The target was the SH2 domain of the Drosophila melanogaster tyrosine-protein kinase Src42A.

Target sequence: WYFRKIKRIEAEKKLLLPENEHGAFLIRDSESRHNDYSLSVRDGDTVKHYRIRQLDEGGFFIARRTTFRTLQELVEHYSKDSDGLCVNLCKPC

Starting minibinder sequence: QSRRERLYEKLEKAYKRYKKIAKEKGEKAGYKFYKRKMKEIFKKNPEFSGDYANAASIMADYERTGNLVIFENAHESLYA

This is the structural model for those sequences.
């Protein structure tokens, strides 16, 4: 699910392809912030984007109340519970 | 300081004011202030219209569901 340097627009095009469905997702490098990532997720016929921040000590979060040691743990959490995302993570792109 | 950093500082300031208004006058009043302020800020900074479109899309889901965590994530997602 990690696509590195694809842009937000490219992520949207990929996730909206017919072979993908609601909850399809990917993680990419942030266009705007060094050392941050972006989560792109399909919500029906649109795509939502969330910032994944990295702590200086190495943790990751979308919302400060819940931090994860790895991006994999973050993906697993939001696959089980949307927990403030507009949609659960389902199938990796 | 980059233009994007100056934009985000204005948005963070607006979010802090939203928190004060929400505490004093209720969440609906605070949200109304923030939504108006965000529109004003992005109107003056049209090169970031993609950031605005994404945040506005998430905020619409907050408006539909009433789930405050969705709105908090919309603010944090201004740089996604």
């Amino acid at each position: 699910w990690y696509f590195r340097k694809i842009k937000r627009i490219e992520a949207e095009k990929k996730l909206l392809l017919p072979e993908n469905e609601h909850g399809a997702f990917l993680i990419r490098d942030s266009e705007s912030r060094h050392n941050d990532y972006s989560l792109s997720v399909r919500d029906g016929d649109t795509v939502k984007h969330y910032r994944i921040r990295q702590l200086d000590e190495g943790g990751f979060f979308i919302a400060r109340r819940t931090t994860f040691r790895t991006l994999q743990e973050l993906v697993e959490h939001y696959s089980k519970d949307s927990d403030g995302l507009c949609v659960n993570l389902c199938k990796p792109c | 300081q980059s233009r994007r950093e100056r934009l985000y500082e204005k948005l963070e300031k607006a979010y802090k004011r939203y928190k004060k208004i929400a505490k004093e006058k209720g969440e609906k009043a605070g949200y109304k202030f923030y939504k108006r302020k965000m529109k004003e800020i992005f109107k003056k900074n049209p090169e970031f219209s993609g950031d605005y479109a994404n945040a506005a899309s998430i905020m619409a889901d907050y408006e539909r569901t009433g789930n405050l965590v969705i709105f908090e994530n919309a603010h944090e997602s201004l740089y996604a």

All structures and binding outcomes here were computed, and none was measured.

The starting sequence served as the working design, and its first mutant changed N to R at position 54 and Y to A at position 79. Binder N54 had lain against target H49 and hydrogen-bonded to its backbone, while Y79 had contacted target S32 and R51. Predicted binding was far worse than that of the working design. No reliable pose emerged, perhaps because arginine was too long to replace the asparagine.

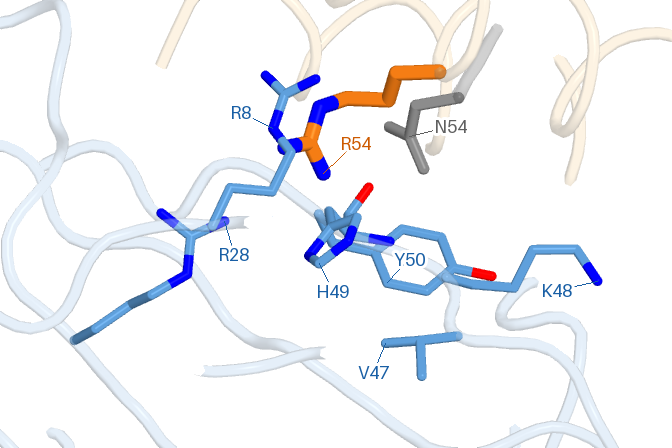
N to R at position 54, overlaid on the earlier pose, with the old side chain gray, the new one orange, and target residues including R8 and H49 blue. Each close-up shows one of several predicted models, with close polar atoms joined by dashes; only those that persist from model to model count as bonds in the text.

The next mutant changed D to S at position 61 and I to A at position 70. Binder D61 had formed a salt bridge with target K48 and touched C86 near D43, while I70 had rested on target G84. The pair hindered predicted binding. The smaller side chains only grazed target C86 and G84, suggesting a cost from lost packing or charge pairing.

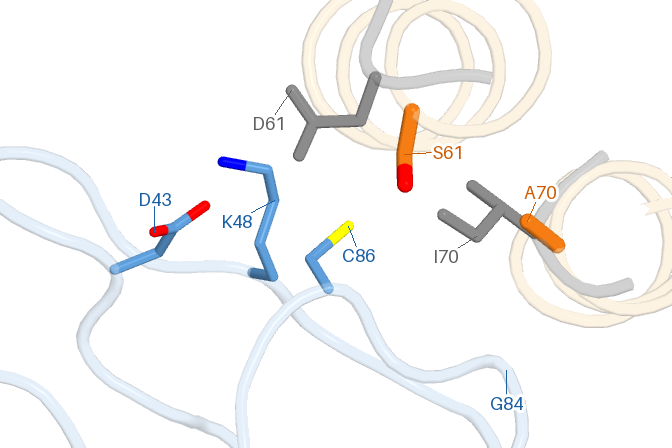
D to S at position 61 and I to A at position 70, with target K48, G84 and C86.

Another mutant changed I to Y at position 58 and D to K at position 61. Both original residues, on helix 3, had touched target K48 and C86, and I58 also met target Y50. The mutant was predicted to underperform the working design by a wide margin. Its placement was uncertain; tyrosine may have crowded the site, or lysine repelled target K48.

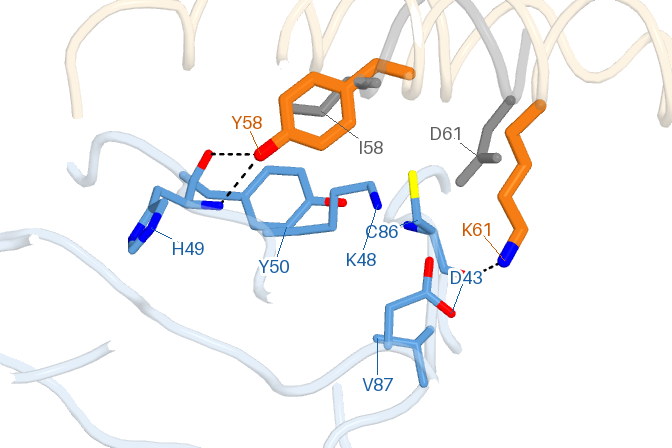
I to Y at position 58 and D to K at position 61, with target K48, Y50 and C86.

R to Q at position 4 came with S to E at position 77. Binder R4 had leaned on target S32, and S77 had brushed target H49 and R51. The prediction was that these changes weakened binding. There was no dependable pose to show why.

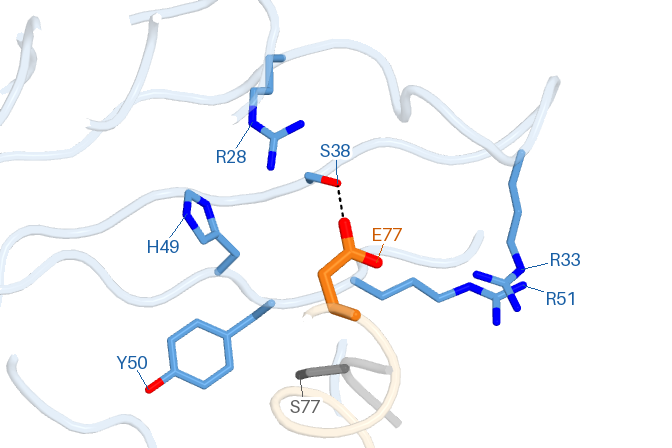
S to E at position 77, with target H49, Y50 and R51.

D to L at position 61 and A to N at position 80 replaced the acid paired with target K48 and the terminal residue lying against target R51. Modelled binding dropped sharply. The complex could not be placed with confidence, and losing the acid was only one possible cause.

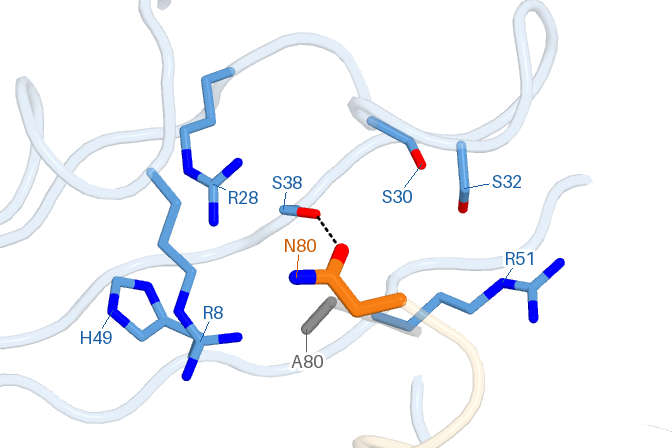
A to N at position 80, with target R8, H49 and R51.

D to L at position 51 accompanied I to E at position 58. Binder D51 had made a salt bridge with target R8, and I58 had sat among target K48, Y50 and C86. Computed binding was worse than the working design's. Leucine still touched target R8 but could not pair with its charge, and glutamate lost contact with target C86. Either loss may have outweighed gains elsewhere, including a salt bridge from binder E76 to target R51.

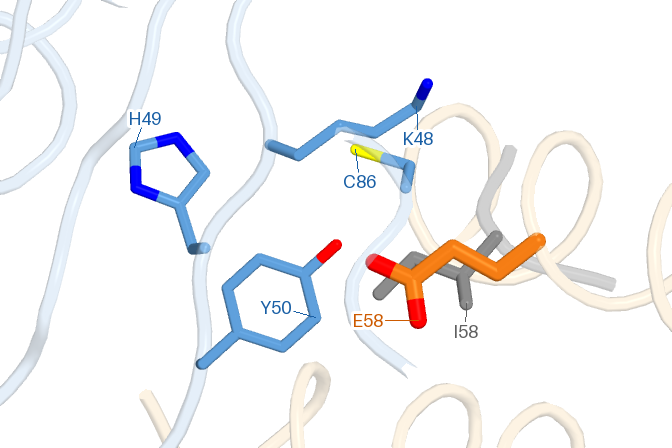
I to E at position 58, with target K48, Y50 and C86.

The next changes were G to F at position 50 and A to Y at position 80. The backbone of binder G50 had hydrogen-bonded to target R8, and A80 had met target R51. Together they hindered modelled binding. The pose was unreliable, possibly because one or both rings lacked room.

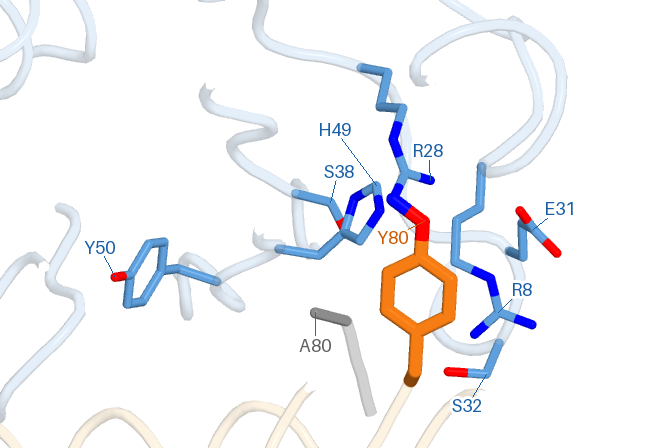
A to Y at position 80, with target R8, S32 and H49.

D to E at position 51 and A to W at position 80 altered the binder's contacts with target R8 and R51, respectively. This mutant was predicted to underperform the working design. Binder W80 lay against target E31 and made backbone hydrogen bonds to S30 and S32, but binder E51 scarcely reached target R8. Keeping the charge had not kept the salt bridge, which may explain the decline.

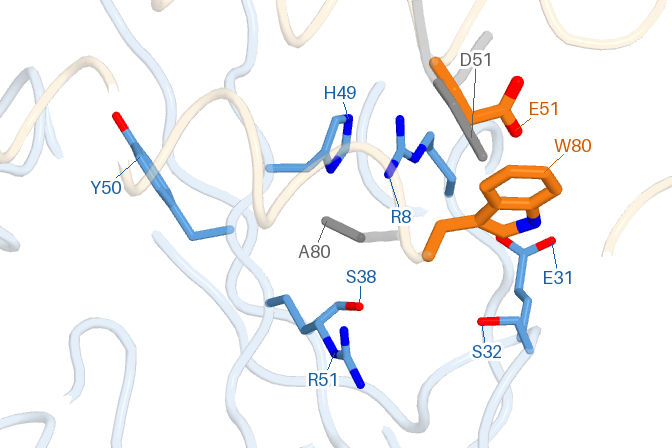
D to E at position 51 and A to W at position 80, with target R8, E31 and S32.

A single change, N to D at position 54, replaced the amide bonded to the backbone of target H49. It was expected to weaken binding greatly. No credible pose remained. Aspartate is about the size of asparagine, so the likely cause was its charge or its inability to donate a side-chain hydrogen bond.

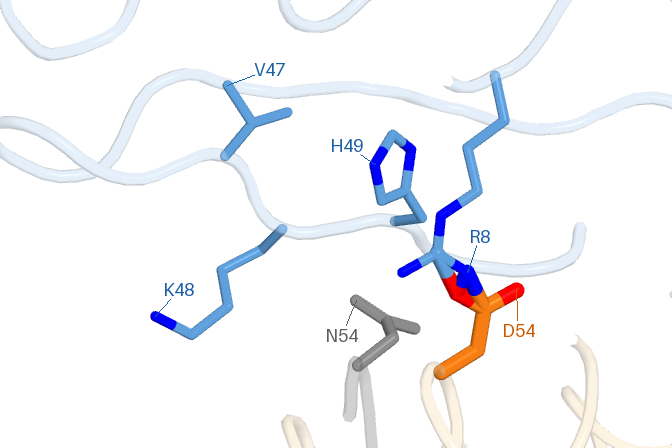
N to D at position 54, with target K48 and H49.

S to N at position 77 altered a helix 4 residue in light contact with target H49 and R51. Binding fell in the prediction. The geometry was uncertain, but the larger side chain may have fitted poorly against the target strand.

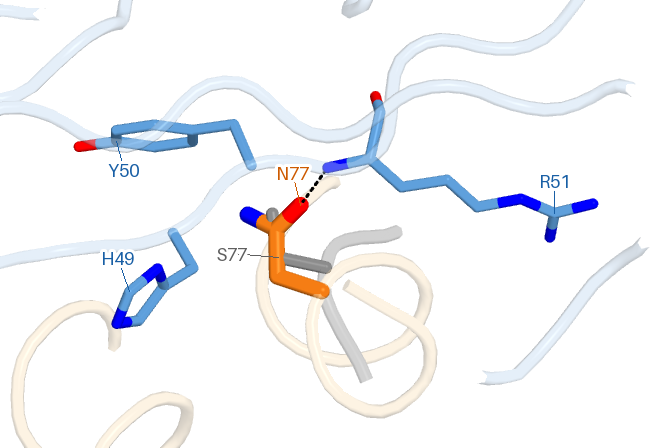
S to N at position 77, with target H49, Y50 and R51.

I to L at position 70 and S to Q at position 77 replaced the residue resting on target G84 and that same serine. Predicted binding was far below the working design's. No trustworthy pose was found. Crowding at position 77 was again plausible, although leucine's different branching could also have mattered.

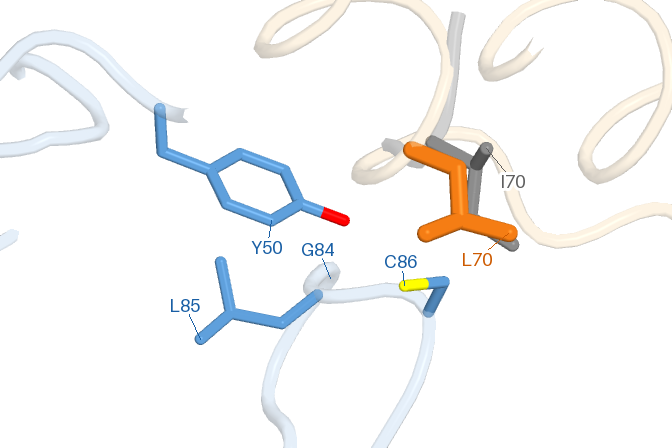
I to L at position 70, with target G84, L85 and C86.

D to R at position 51 came with I to K at position 58. The aspartate had paired with target R8, and the isoleucine had touched target K48, Y50 and C86. The changes severely hindered computed binding. The binder had no settled placement, plausibly because both new positive charges faced positive target residues.

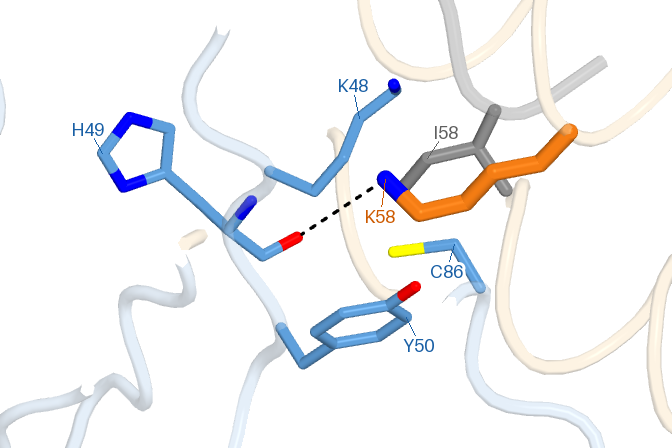
I to K at position 58, with target K48, Y50 and C86.

I to L at position 58 was combined with N to S at position 73. Both original residues had touched target Y50, and N73 had hydrogen-bonded to the backbone of target G84. The mutant was predicted to trail the working design. Its pose was doubtful; leucine may have fitted less well, or serine fallen short of that backbone.

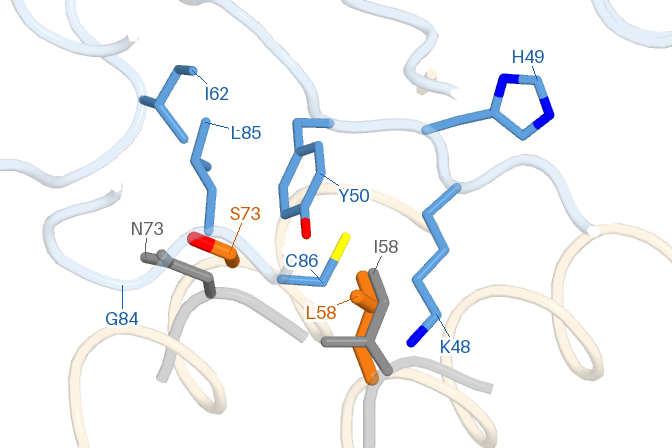
I to L at position 58 and N to S at position 73, with target Y50, G84 and C86.

E to N at position 76 replaced a helix 4 residue that had formed a salt bridge with target R53. The change was expected to strengthen binding greatly, and this mutant became the working design. The backbone of binder N76 hydrogen-bonded to target R53, as did binder Y8. Binder S77 now met target Y50 and bonded to the backbone of target R51, while binder Y79 lost its packing there. The shorter, neutral residue probably let the helix settle better against the strand.

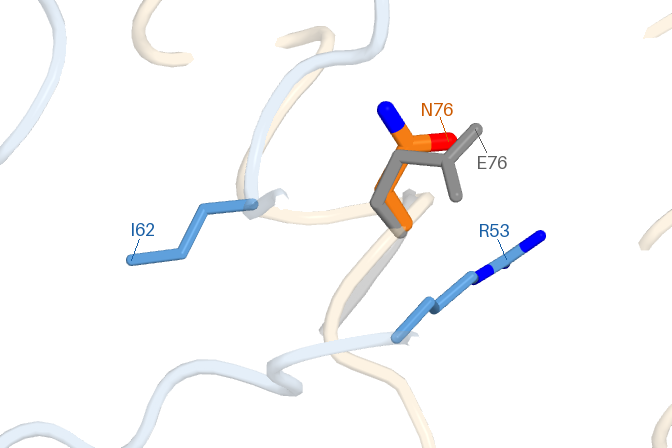
E to N at position 76, with target R53 and I62.

N to E at position 54 and I to A at position 58 replaced the residues contacting target H49 and the patch around target Y50. Modelled binding fell steeply. No pose was convincing, consistent with removing both a hydrogen-bond donor and a hydrophobic contact.

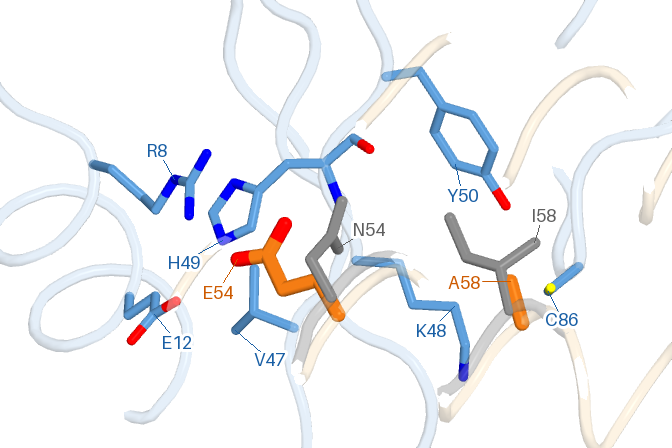
N to E at position 54 and I to A at position 58, overlaid on the earlier pose, with target H49, Y50 and C86.

R to E at position 4 was paired with Y to A at position 79. Binder R4 had rested on target S32, while Y79 by now only skimmed target R8 and S32. Predicted binding was better than the working design's, and both changes were kept. The new residues made only faint contacts, and binder Y8 lost its bond to target R53, so the contacts did not explain the gain.

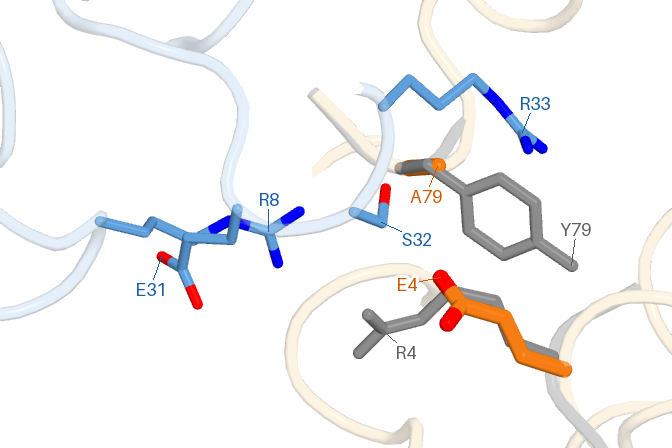
R to E at position 4 and Y to A at position 79, with target S32 and R33.

D to E at position 61 came with A to F at position 79. Binder D61 had touched target C86 near the like-charged D43, and A79 had grazed target R8, S30, S32 and R33. The pair helped predicted binding and joined the working design. Binder E61 still met target C86 without the close approach to D43, while F79 only brushed target S32 and R33. Binder E4 gained a salt bridge to target R33 and Y8 regained its bond to target R53, though binder G50 and S57 lost hydrogen bonds. Reduced repulsion may have contributed, but neither change was tested alone.

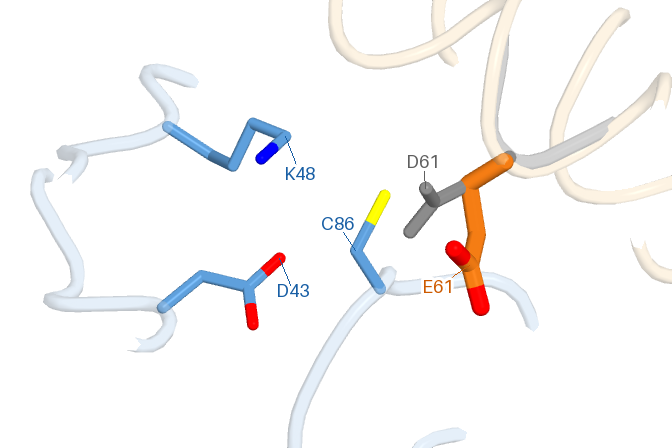
D to E at position 61, with target D43, K48 and C86.

S to Y at position 57 altered a residue lying against target K48. The mutant was predicted to underperform the working design. Tyrosine touched the same lysine and found no new partner, so the contacts left the decline unexplained.

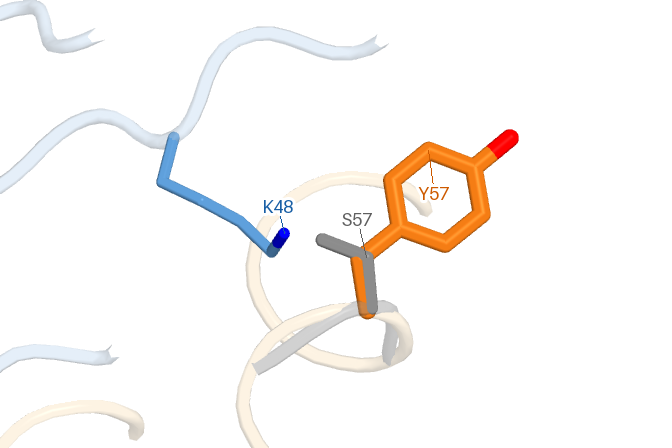
S to Y at position 57, with target K48.

L to N at position 78 accompanied A to K at position 80. Binder L78 had lightly touched target R33 and R51, while A80 had nestled against target H49, Y50 and R51, its backbone bonded to target R8. The changes were expected to weaken binding greatly. No reliable complex emerged, perhaps because lysine brought bulk and positive charge between target arginines.

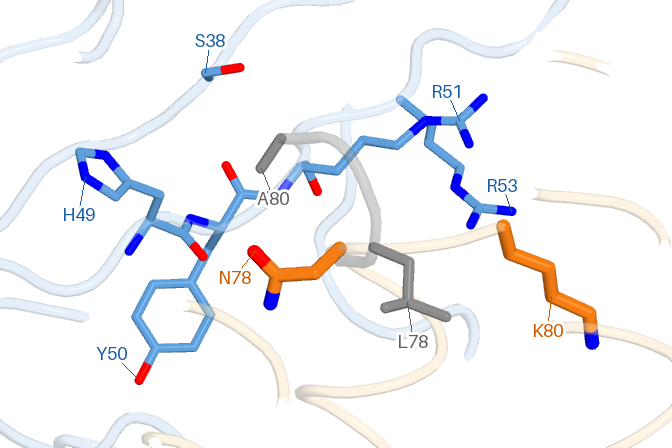
L to N at position 78 and A to K at position 80, overlaid on the earlier pose, with target H49, Y50 and R51.

The best design carried R to E at position 4, D to E at position 61, E to N at position 76 and Y to F at position 79. It had a confidently modelled interface and was predicted to bind far better than the start.

Final sequence: QSREERLYEKLEKAYKRYKKIAKEKGEKAGYKFYKRKMKEIFKKNPEFSGDYANAASIMAEYERTGNLVIFENAHNSLFA

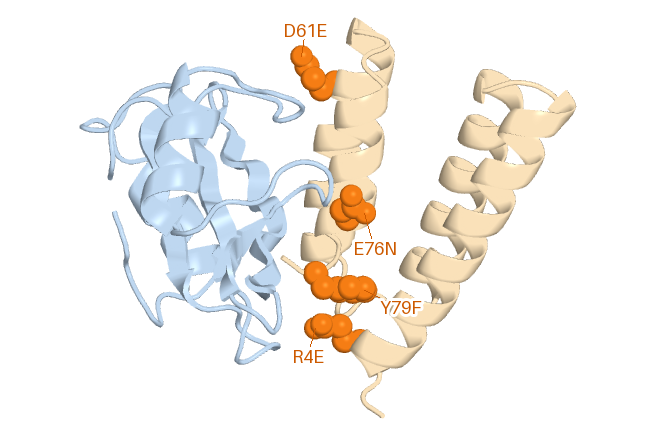
The final complex, with the target pale blue, the binder pale orange and side chains that differ from the start as orange spheres.

The predictions favored a binder that laid helices 3 and 4 against the target's K48 to R53 strand and G84 to C86 loop. Binder N54, N73 and S77 supplied compact, neutral hydrogen-bonding groups for the target backbone, while I58, V69 and I70 supplied hydrophobic packing. Single changes supported asparagine over an acid at positions 54 and 76, even at the price of a salt bridge at 76, and serine over the larger residues tried at 57 and 77.

Paired changes gave less certain support for isoleucine at 58 and 70, alanine at 80, aspartate at 51 facing target R8, and glutamate at 4 and 61. Binder E72 also paired with target R65, though it was never varied. The predictions argued against adding positive charge near target R8, K48 and R51, enlarging the small residues along the strand, and giving up hydrogen bonds to the target backbone.